The starting design is a 117-residue nanobody modelled against a largely helical face of a YCII-related domain-containing protein from Gammaproteobacteria.

Target: MKKYLLVYRGAVQPENGQQHMKDWMAWVHGMGDAMIDPGTPVFPSVTVTSARIHATDSSNPICGISLIQATNQEAATALAQSSPHLDIGGTIEVAETMNLPMT

Starting nanobody: DVQLVESGGGVVQPGGSLRLSCVASGYTVSSYINGWYRQAPGKEREKVAHILLEGFALYADSAKGRFTISRDESKNTVYLQMNSLRPEDTAAYYCRAIEASTGEYYWGQGTLVTVSS

Modelled complex:
């Protein structure tokens, strides 16, 4: 099994925020063993360079993360497509984590 | 081997109803995340509904209030009840099963739904 970072981006304010949270919780539970860490939402980000810190300039900013397991990226993408985040205008970036050689 | 076979598509007038069936073999429907997708000509395949491991259903906005996903473990079958059909619901409808522990997935061959006056 490989580990995949899900990066939740964008989304509009859902019409019913309590219902969306309920759908989210049900989705996290319904993922079974594939859900390693349901993660956390995040506040608006900043970007740090060697010279400065500034608000992230993105039309589709990060709003949360999760960690899942799947056989491969195609399988991880299939799991992500079932997420209610996509139903409120959001997108999900799916990235395989790298194993560091010193672990 | 996992196989999914859809049926129940056809031609229907606006406002009509259809029930799509997806008969599964090679797994138990309650062990997978099951879903329905659709693809209209010239468009990308889009999510319609999912039913999760514990039986909770999630719907795309286009389906809420009109469509119902359900499953019958005794027949190893997933259903999509479609009511108040509109011309924009015209598409090939596909069921998909996703093994939750691996994310491995399987598609059916599709069933055509045409809504026309």
């Amino acid at each position: 099994m490989k580990k995949y970072l899900l990066v939740y981006r964008g989304a509009v304010q859902p019409e019913n925020g309590q219902q969306h949270m309920k759908d989210w919780m049900a989705w996290v539970h319904g993922m079974g063993d594939a859900m390693i860490d349901p993660g956390t939402p995040v506040f608006p980000s900043v970007t740090v360079t060697s010279a400065r810190i500034h608000a992230t300039d993105s039309s589709n900013p990060i709003c949360g993360i999760s960690l899942i397991q799947a056989t491969n990226q195609e399988a991880a993408t299939a799991l992500a497509q079932s997420s209610p985040h996509l139903d409120i205008g959001g997108t999900i970036e799916v990235a395989e984590t790298m194993n560091l050689p010193m672990t | 081997d996992v196989q999914l076979v859809e049926s129940g598509g056809g031609v229907v007038q606006p406002g009509g109803s259809l029930r799509l069936s997806c008969v599964a073999s090679g797994y138990t429907v309650s062990s997978y995340i099951n879903g329905w997708y659709r693809q209209a000509p010239g468009k990308e395949r889009e999510k319609v509904a999912h039913i999760l491991l514990e039986g909770f259903a999630l719907y795309a906005d286009s389906a809420k209030g009109r469509f119902t996903i359900s499953r019958d473990e005794s027949k190893n079958t997933v259903y999509l009840q479609m009511n108040s059909l509109r011309p924009e619901d015209t598409a090939a409808y596909y069921c998909r099963a996703i093994e939750a522990s691996t994310g491995e997935y399987y598609w059916g061959q599709g069933t055509l739904v045409t809504v026309s006056s």

Numbering is sequential along each chain, not by antibody convention, and residues are the nanobody's unless marked as the target's. CDR2 lies along the target helix carrying D23, A26, W27 and G30, while CDR3 covers target T71, E74, A78 and L79. Framework K47 forms a salt bridge with target D87 and hydrogen bonds to the backbone of target Q81 and S83.

All structures and binding outcomes here are computed, and none has been measured. Each step makes one replacement in the reference, the best design so far.

## Step 1: F56Y

F56 in CDR2 rests against target A26. Does F56Y send predicted binding up, down or leave it flat?

Result: Up, by a lot. Tyrosine keeps that contact, packs against target K22 and D23, and hydrogen-bonds to target Q19 and D23, although E54 leaves target H29. The added hydroxyl probably pays off by reaching polar partners that phenylalanine cannot satisfy. This becomes the reference.

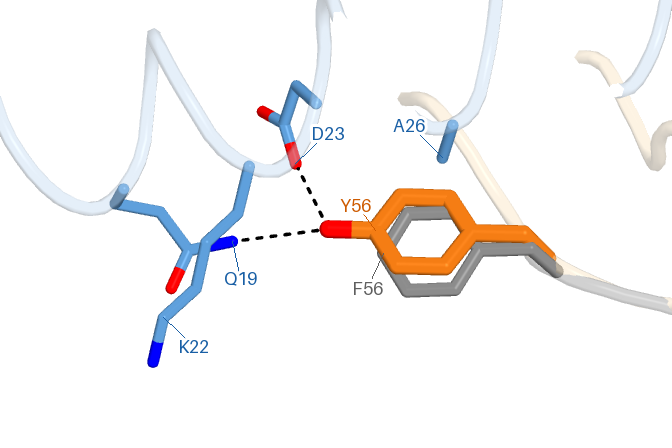
F56Y, with the old side chain gray, the new one orange, and target Q19, K22, D23 and A26 blue. In every panel, a dashed line is a polar contact in that particular model; only those that persist from model to model count as bonds in the text.

## Step 2: Y56L

Y56 now hydrogen-bonds to target Q19 and D23. Is modelled binding worse or better with Y56L?

Result: Far worse. No reliable bound arrangement emerges. Leucine is hydrophobic but has neither ring nor hydroxyl, so it likely cannot serve this partly polar patch.

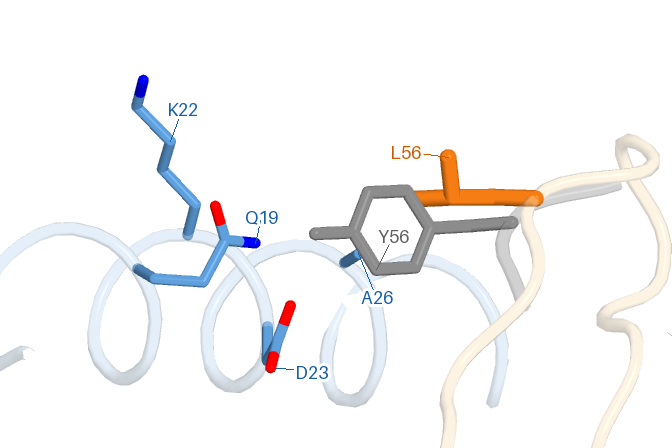
Y56L beside target Q19, K22, D23 and A26.

## Step 3: L53P

L53 in CDR2 lightly contacts target G30. Is L53P predicted to bind more strongly than the reference?

Result: Yes, much more strongly. Proline settles against target G30, and neighbouring E54 gains packing and a hydrogen bond with target H29. The compact ring may suit the surface left open by glycine while steadying the loop. The reference now carries F56Y and L53P.

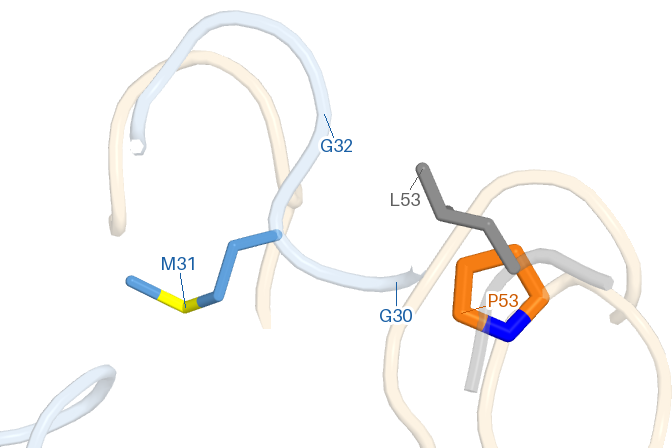
L53P near target G30, M31 and G32.

## Step 4: A100V

A100 in CDR3 grazes target G30, M31, A34 and L79. How would A100V change modelled engagement?

Result: It leaves engagement about unchanged. Valine packs against target M31 and I33 against target S82, but T102 and E104 lose packing with target M1 and T71, respectively. Gains and losses may cancel, and alanine stays.

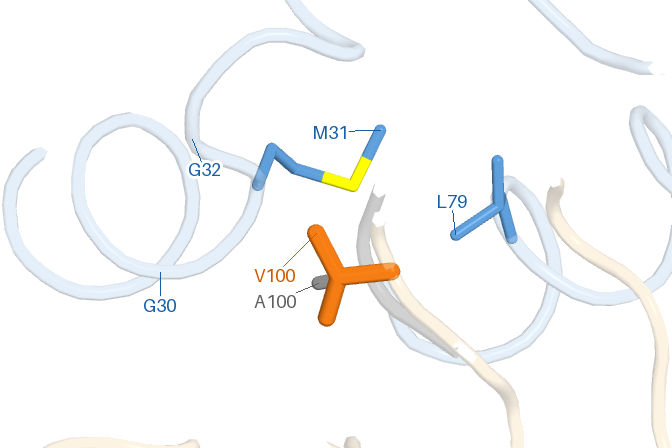
A100V among target G30, M31, G32 and L79.

## Step 5: G103E

G103 in CDR3 sits just within reach of target A75, A78 and L79. Is predicted binding up, down or flat with G103E?

Result: Sharply down. Glutamate packs against target T71, but E104 loses its contacts there, and the backbone-to-backbone hydrogen bond from T102 gives way to a different bond. A new hydrogen bond from Y105 to target E74 does not compensate. The added side chain probably displaces the loop.

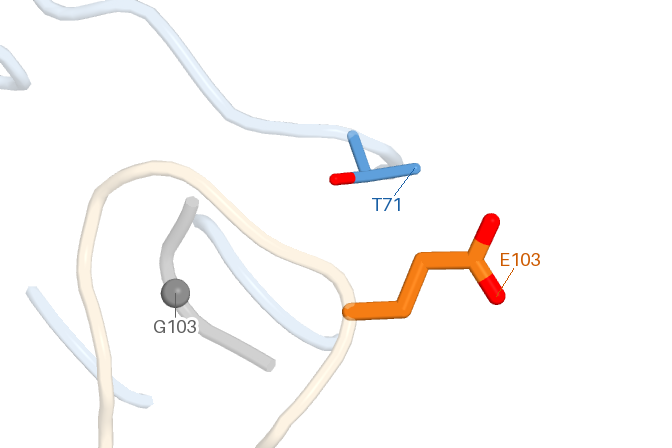
G103E at target T71, with the old binder overlaid on the new pose.

## Step 6: V29I

V29 in CDR1 has no consistent target contact. Is computed binding worse or better with V29I?

Result: Neither; it is about the same. Isoleucine also finds no steady partner, so its extra carbon presumably adds nothing to the interface. Valine stays.

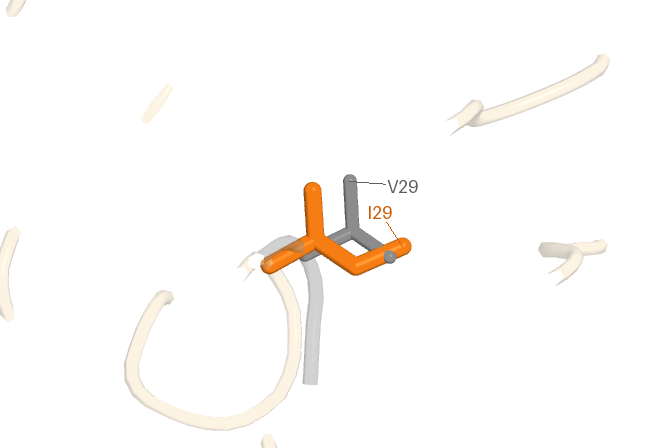
V29I, with no target residue close enough to draw.

## Step 7: Y105S

Y105 in CDR3 lies against target E74 and A78. Is Y105S expected to bind more strongly than the reference?

Result: No, about equally. Serine only brushes target A78, which suggests that the ring's packing is dispensable. The reference keeps tyrosine.

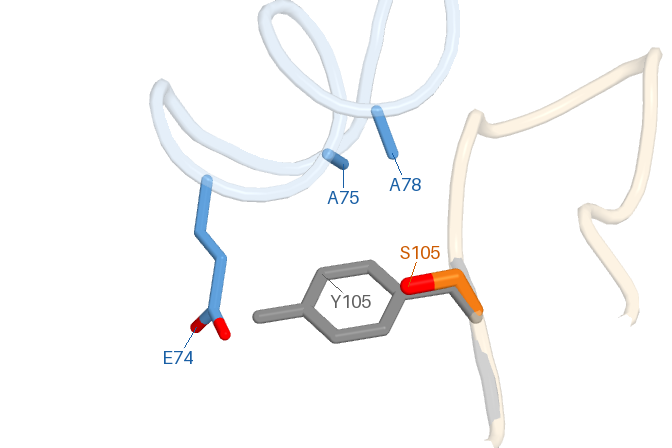
Y105S facing target E74, A75 and A78.

## Step 8: L52Y

L52 in CDR2 nestles against target A26 and W27. How would L52Y change predicted engagement?

Result: It weakens engagement. Tyrosine keeps both contacts and hydrogen-bonds to the backbone of target S82, while I33 and L58 gain packing. However, K47 loses its bonds to target Q81 and S83, and E54 its bond to target H29. Accommodating the larger ring seems to cost more than it brings.

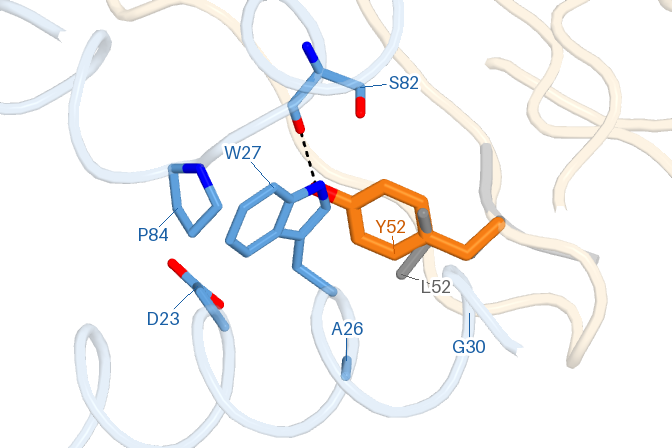
L52Y among target A26, W27, S82 and P84.

## Step 9: S101R

S101 in CDR3 skims target M1, A34 and Q69. Is modelled binding up, down or flat with S101R?

Result: Essentially flat. Arginine makes the same faint contacts and apparently finds no partner for its charge. E54 loses its hydrogen bond to target H29 at little evident cost. Serine stays.

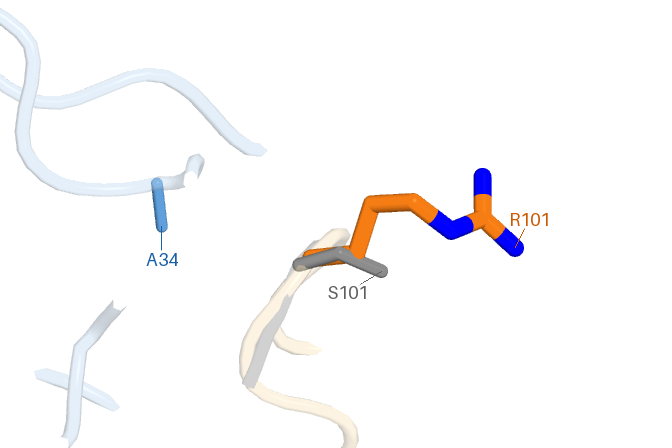
S101R near target A34.

## Step 10: Y105L

Y105 packs against target E74 and A78. Is predicted binding worse or better with Y105L?

Result: Worse. Leucine holds only target A78, whose backbone gains a hydrogen bond from R96. E104 lets go of target T71, and E54 loses its bond to target H29. Since serine is tolerated, these indirect losses may matter more than the missing ring.

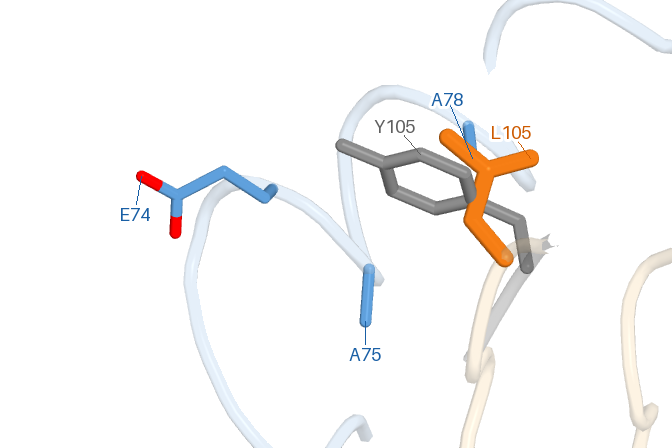
Y105L facing target E74, A75 and A78.

## Step 11: Y56E

Y56 bonds to target Q19 and D23 and rests on target A26. Is Y56E a stronger predicted binder than the reference?

Result: No, far weaker. Glutamate still meets target A26 but loses the hydrogen bonds and brings negative charge close to target D23, which probably repels it.

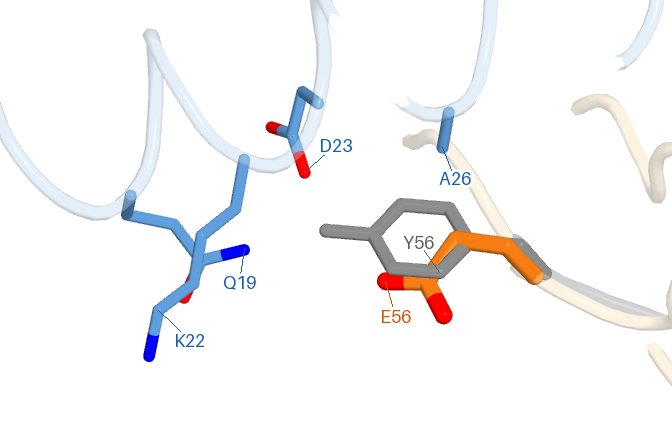
Y56E beside target Q19, K22, D23 and A26.

## Step 12: Y105V

The Y105 ring covers target E74 and A78. How would Y105V change computed engagement?

Result: It greatly weakens engagement. Valine scarcely reaches target A78. R96 and T102 gain contacts, but E104 comes off target T71 and T102 off target M1. Branching close to the backbone may distort the loop in a way serine does not.

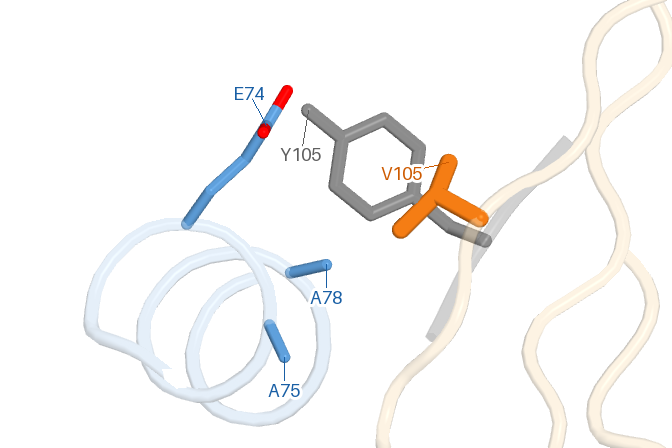
Y105V facing target E74, A75 and A78.

## Step 13: Y105K

Y105 contacts target A78 and the acidic target E74. Is predicted binding up, down or flat with Y105K?

Result: Far down. Although lysine could in principle pair with target E74, no dependable pose appears, so contacts cannot explain the drop.

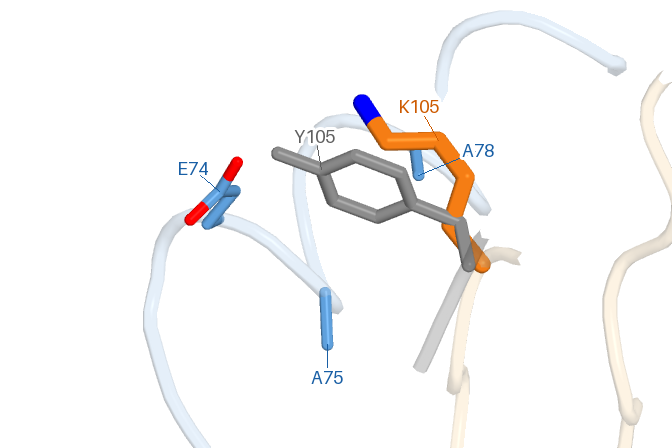
Y105K facing target E74, A75 and A78.

## Step 14: L58V

L58 in CDR2 leans on target D23 and W27. Is modelled binding worse or better with L58V?

Result: Much worse. The nanobody's placement becomes uncertain. One possibility is that valine is too short to reach the target tryptophan.

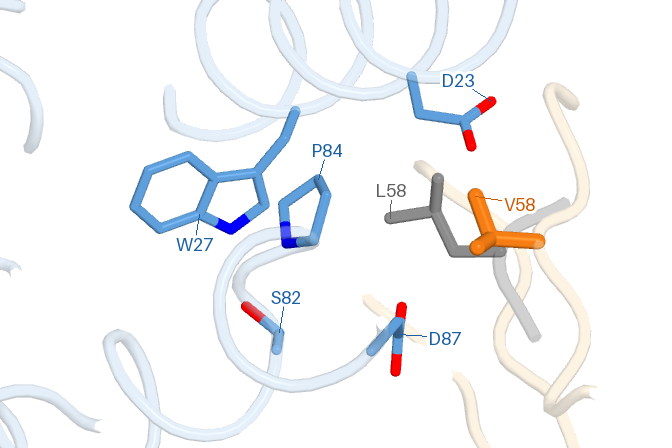
L58V near target D23, W27 and P84.

## Step 15: G103K

G103 makes only glancing contact with target A75, A78 and L79. Is G103K expected to bind more strongly than the reference?

Result: No, far more weakly. Lysine just grazes target T71, while T102 and E104 lose their hydrogen bonds to it and T102 leaves target M1. With either charge disfavored, bulk or lost backbone flexibility is the likelier cause.

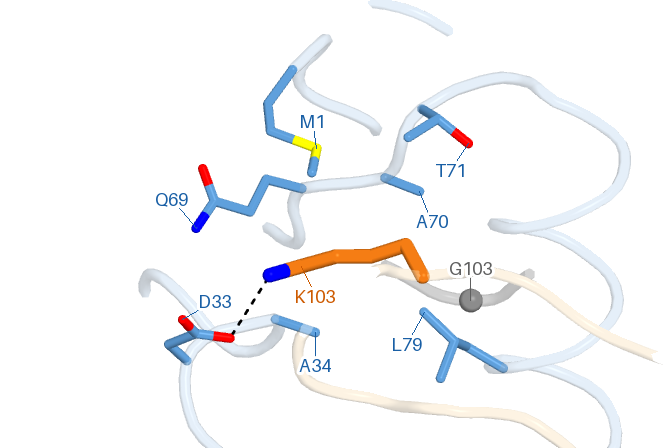
G103K among target M1, A34, T71 and L79.

## Step 16: Y56V

Y56 reaches across target A26 to target Q19 and D23. How would Y56V change predicted engagement?

Result: It weakens engagement severely. Only the packing against target A26 remains. As with phenylalanine, leucine and glutamate, the likely shortfall is the absence of a hydroxyl held out on a ring.

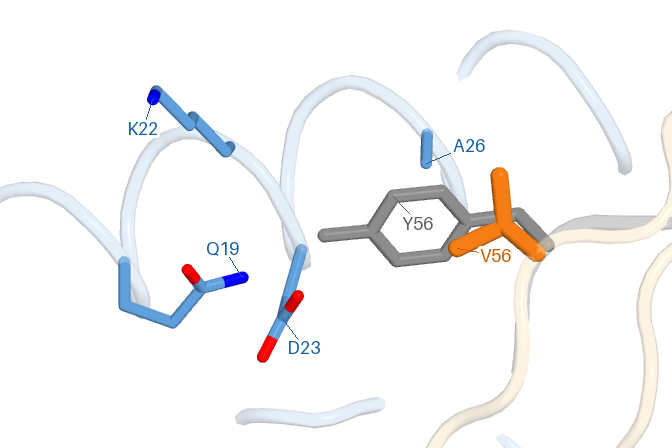
Y56V beside target Q19, K22, D23 and A26.

## Step 17: G103D

G103 lies lightly over target A75, A78 and L79. Is computed binding up, down or flat with G103D?

Result: Steeply down. Aspartate packs against target T71 and A75 and hydrogen-bonds to the former, while Y105 bonds to target E74. Yet T102 and E104 again lose their bonds to target T71, and T102 leaves target M1. New contacts apparently cannot replace the loop fit that glycine allows.

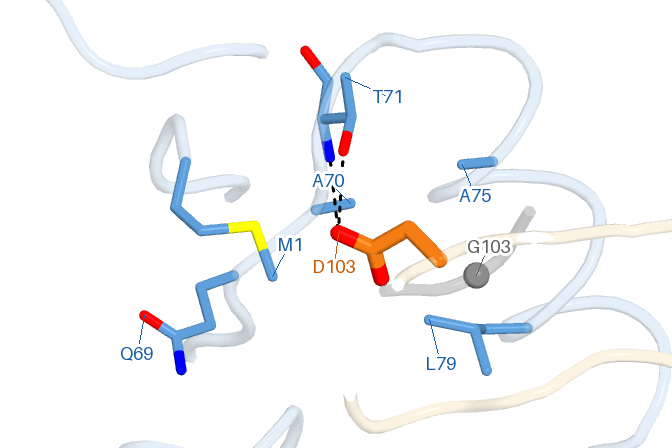
G103D among target M1, T71, A75 and L79.

## The final design

The best design carries F56Y and L53P. It has a confidently modelled interface and is predicted to bind far better than the start.

Final nanobody: DVQLVESGGGVVQPGGSLRLSCVASGYTVSSYINGWYRQAPGKEREKVAHILPEGYALYADSAKGRFTISRDESKNTVYLQMNSLRPEDTAAYYCRAIEASTGEYYWGQGTLVTVSS

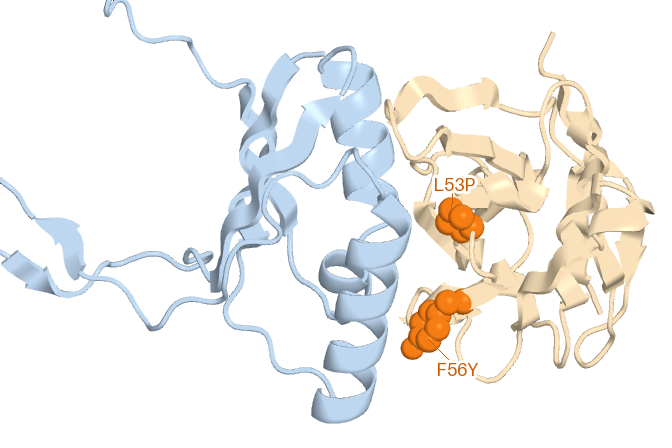
The final complex, with the target pale blue, the nanobody pale orange, and the Y56 and P53 side chains as orange spheres.

In CDR2, the predictions favor tyrosine at 56, bonding to target Q19 and D23, and proline at 53 against target G30. They prefer leucines around target W27, over larger tyrosine at 52 or shorter valine at 58. Aliphatic or acidic side chains at 56 are best avoided.

In CDR3, they favor glycine at 103, apparently to keep T102 and E104 bonded to target T71. Position 105 accepts tyrosine or serine, but leucine and especially valine and lysine are disfavored. The replacements tried at 29, 100 and 101 make little difference. K47, H50, R96 and I98 also form the modelled interface, though none is tested directly. Overall, the predictions favor adding contacts while preserving the hydrogen bonds already in place.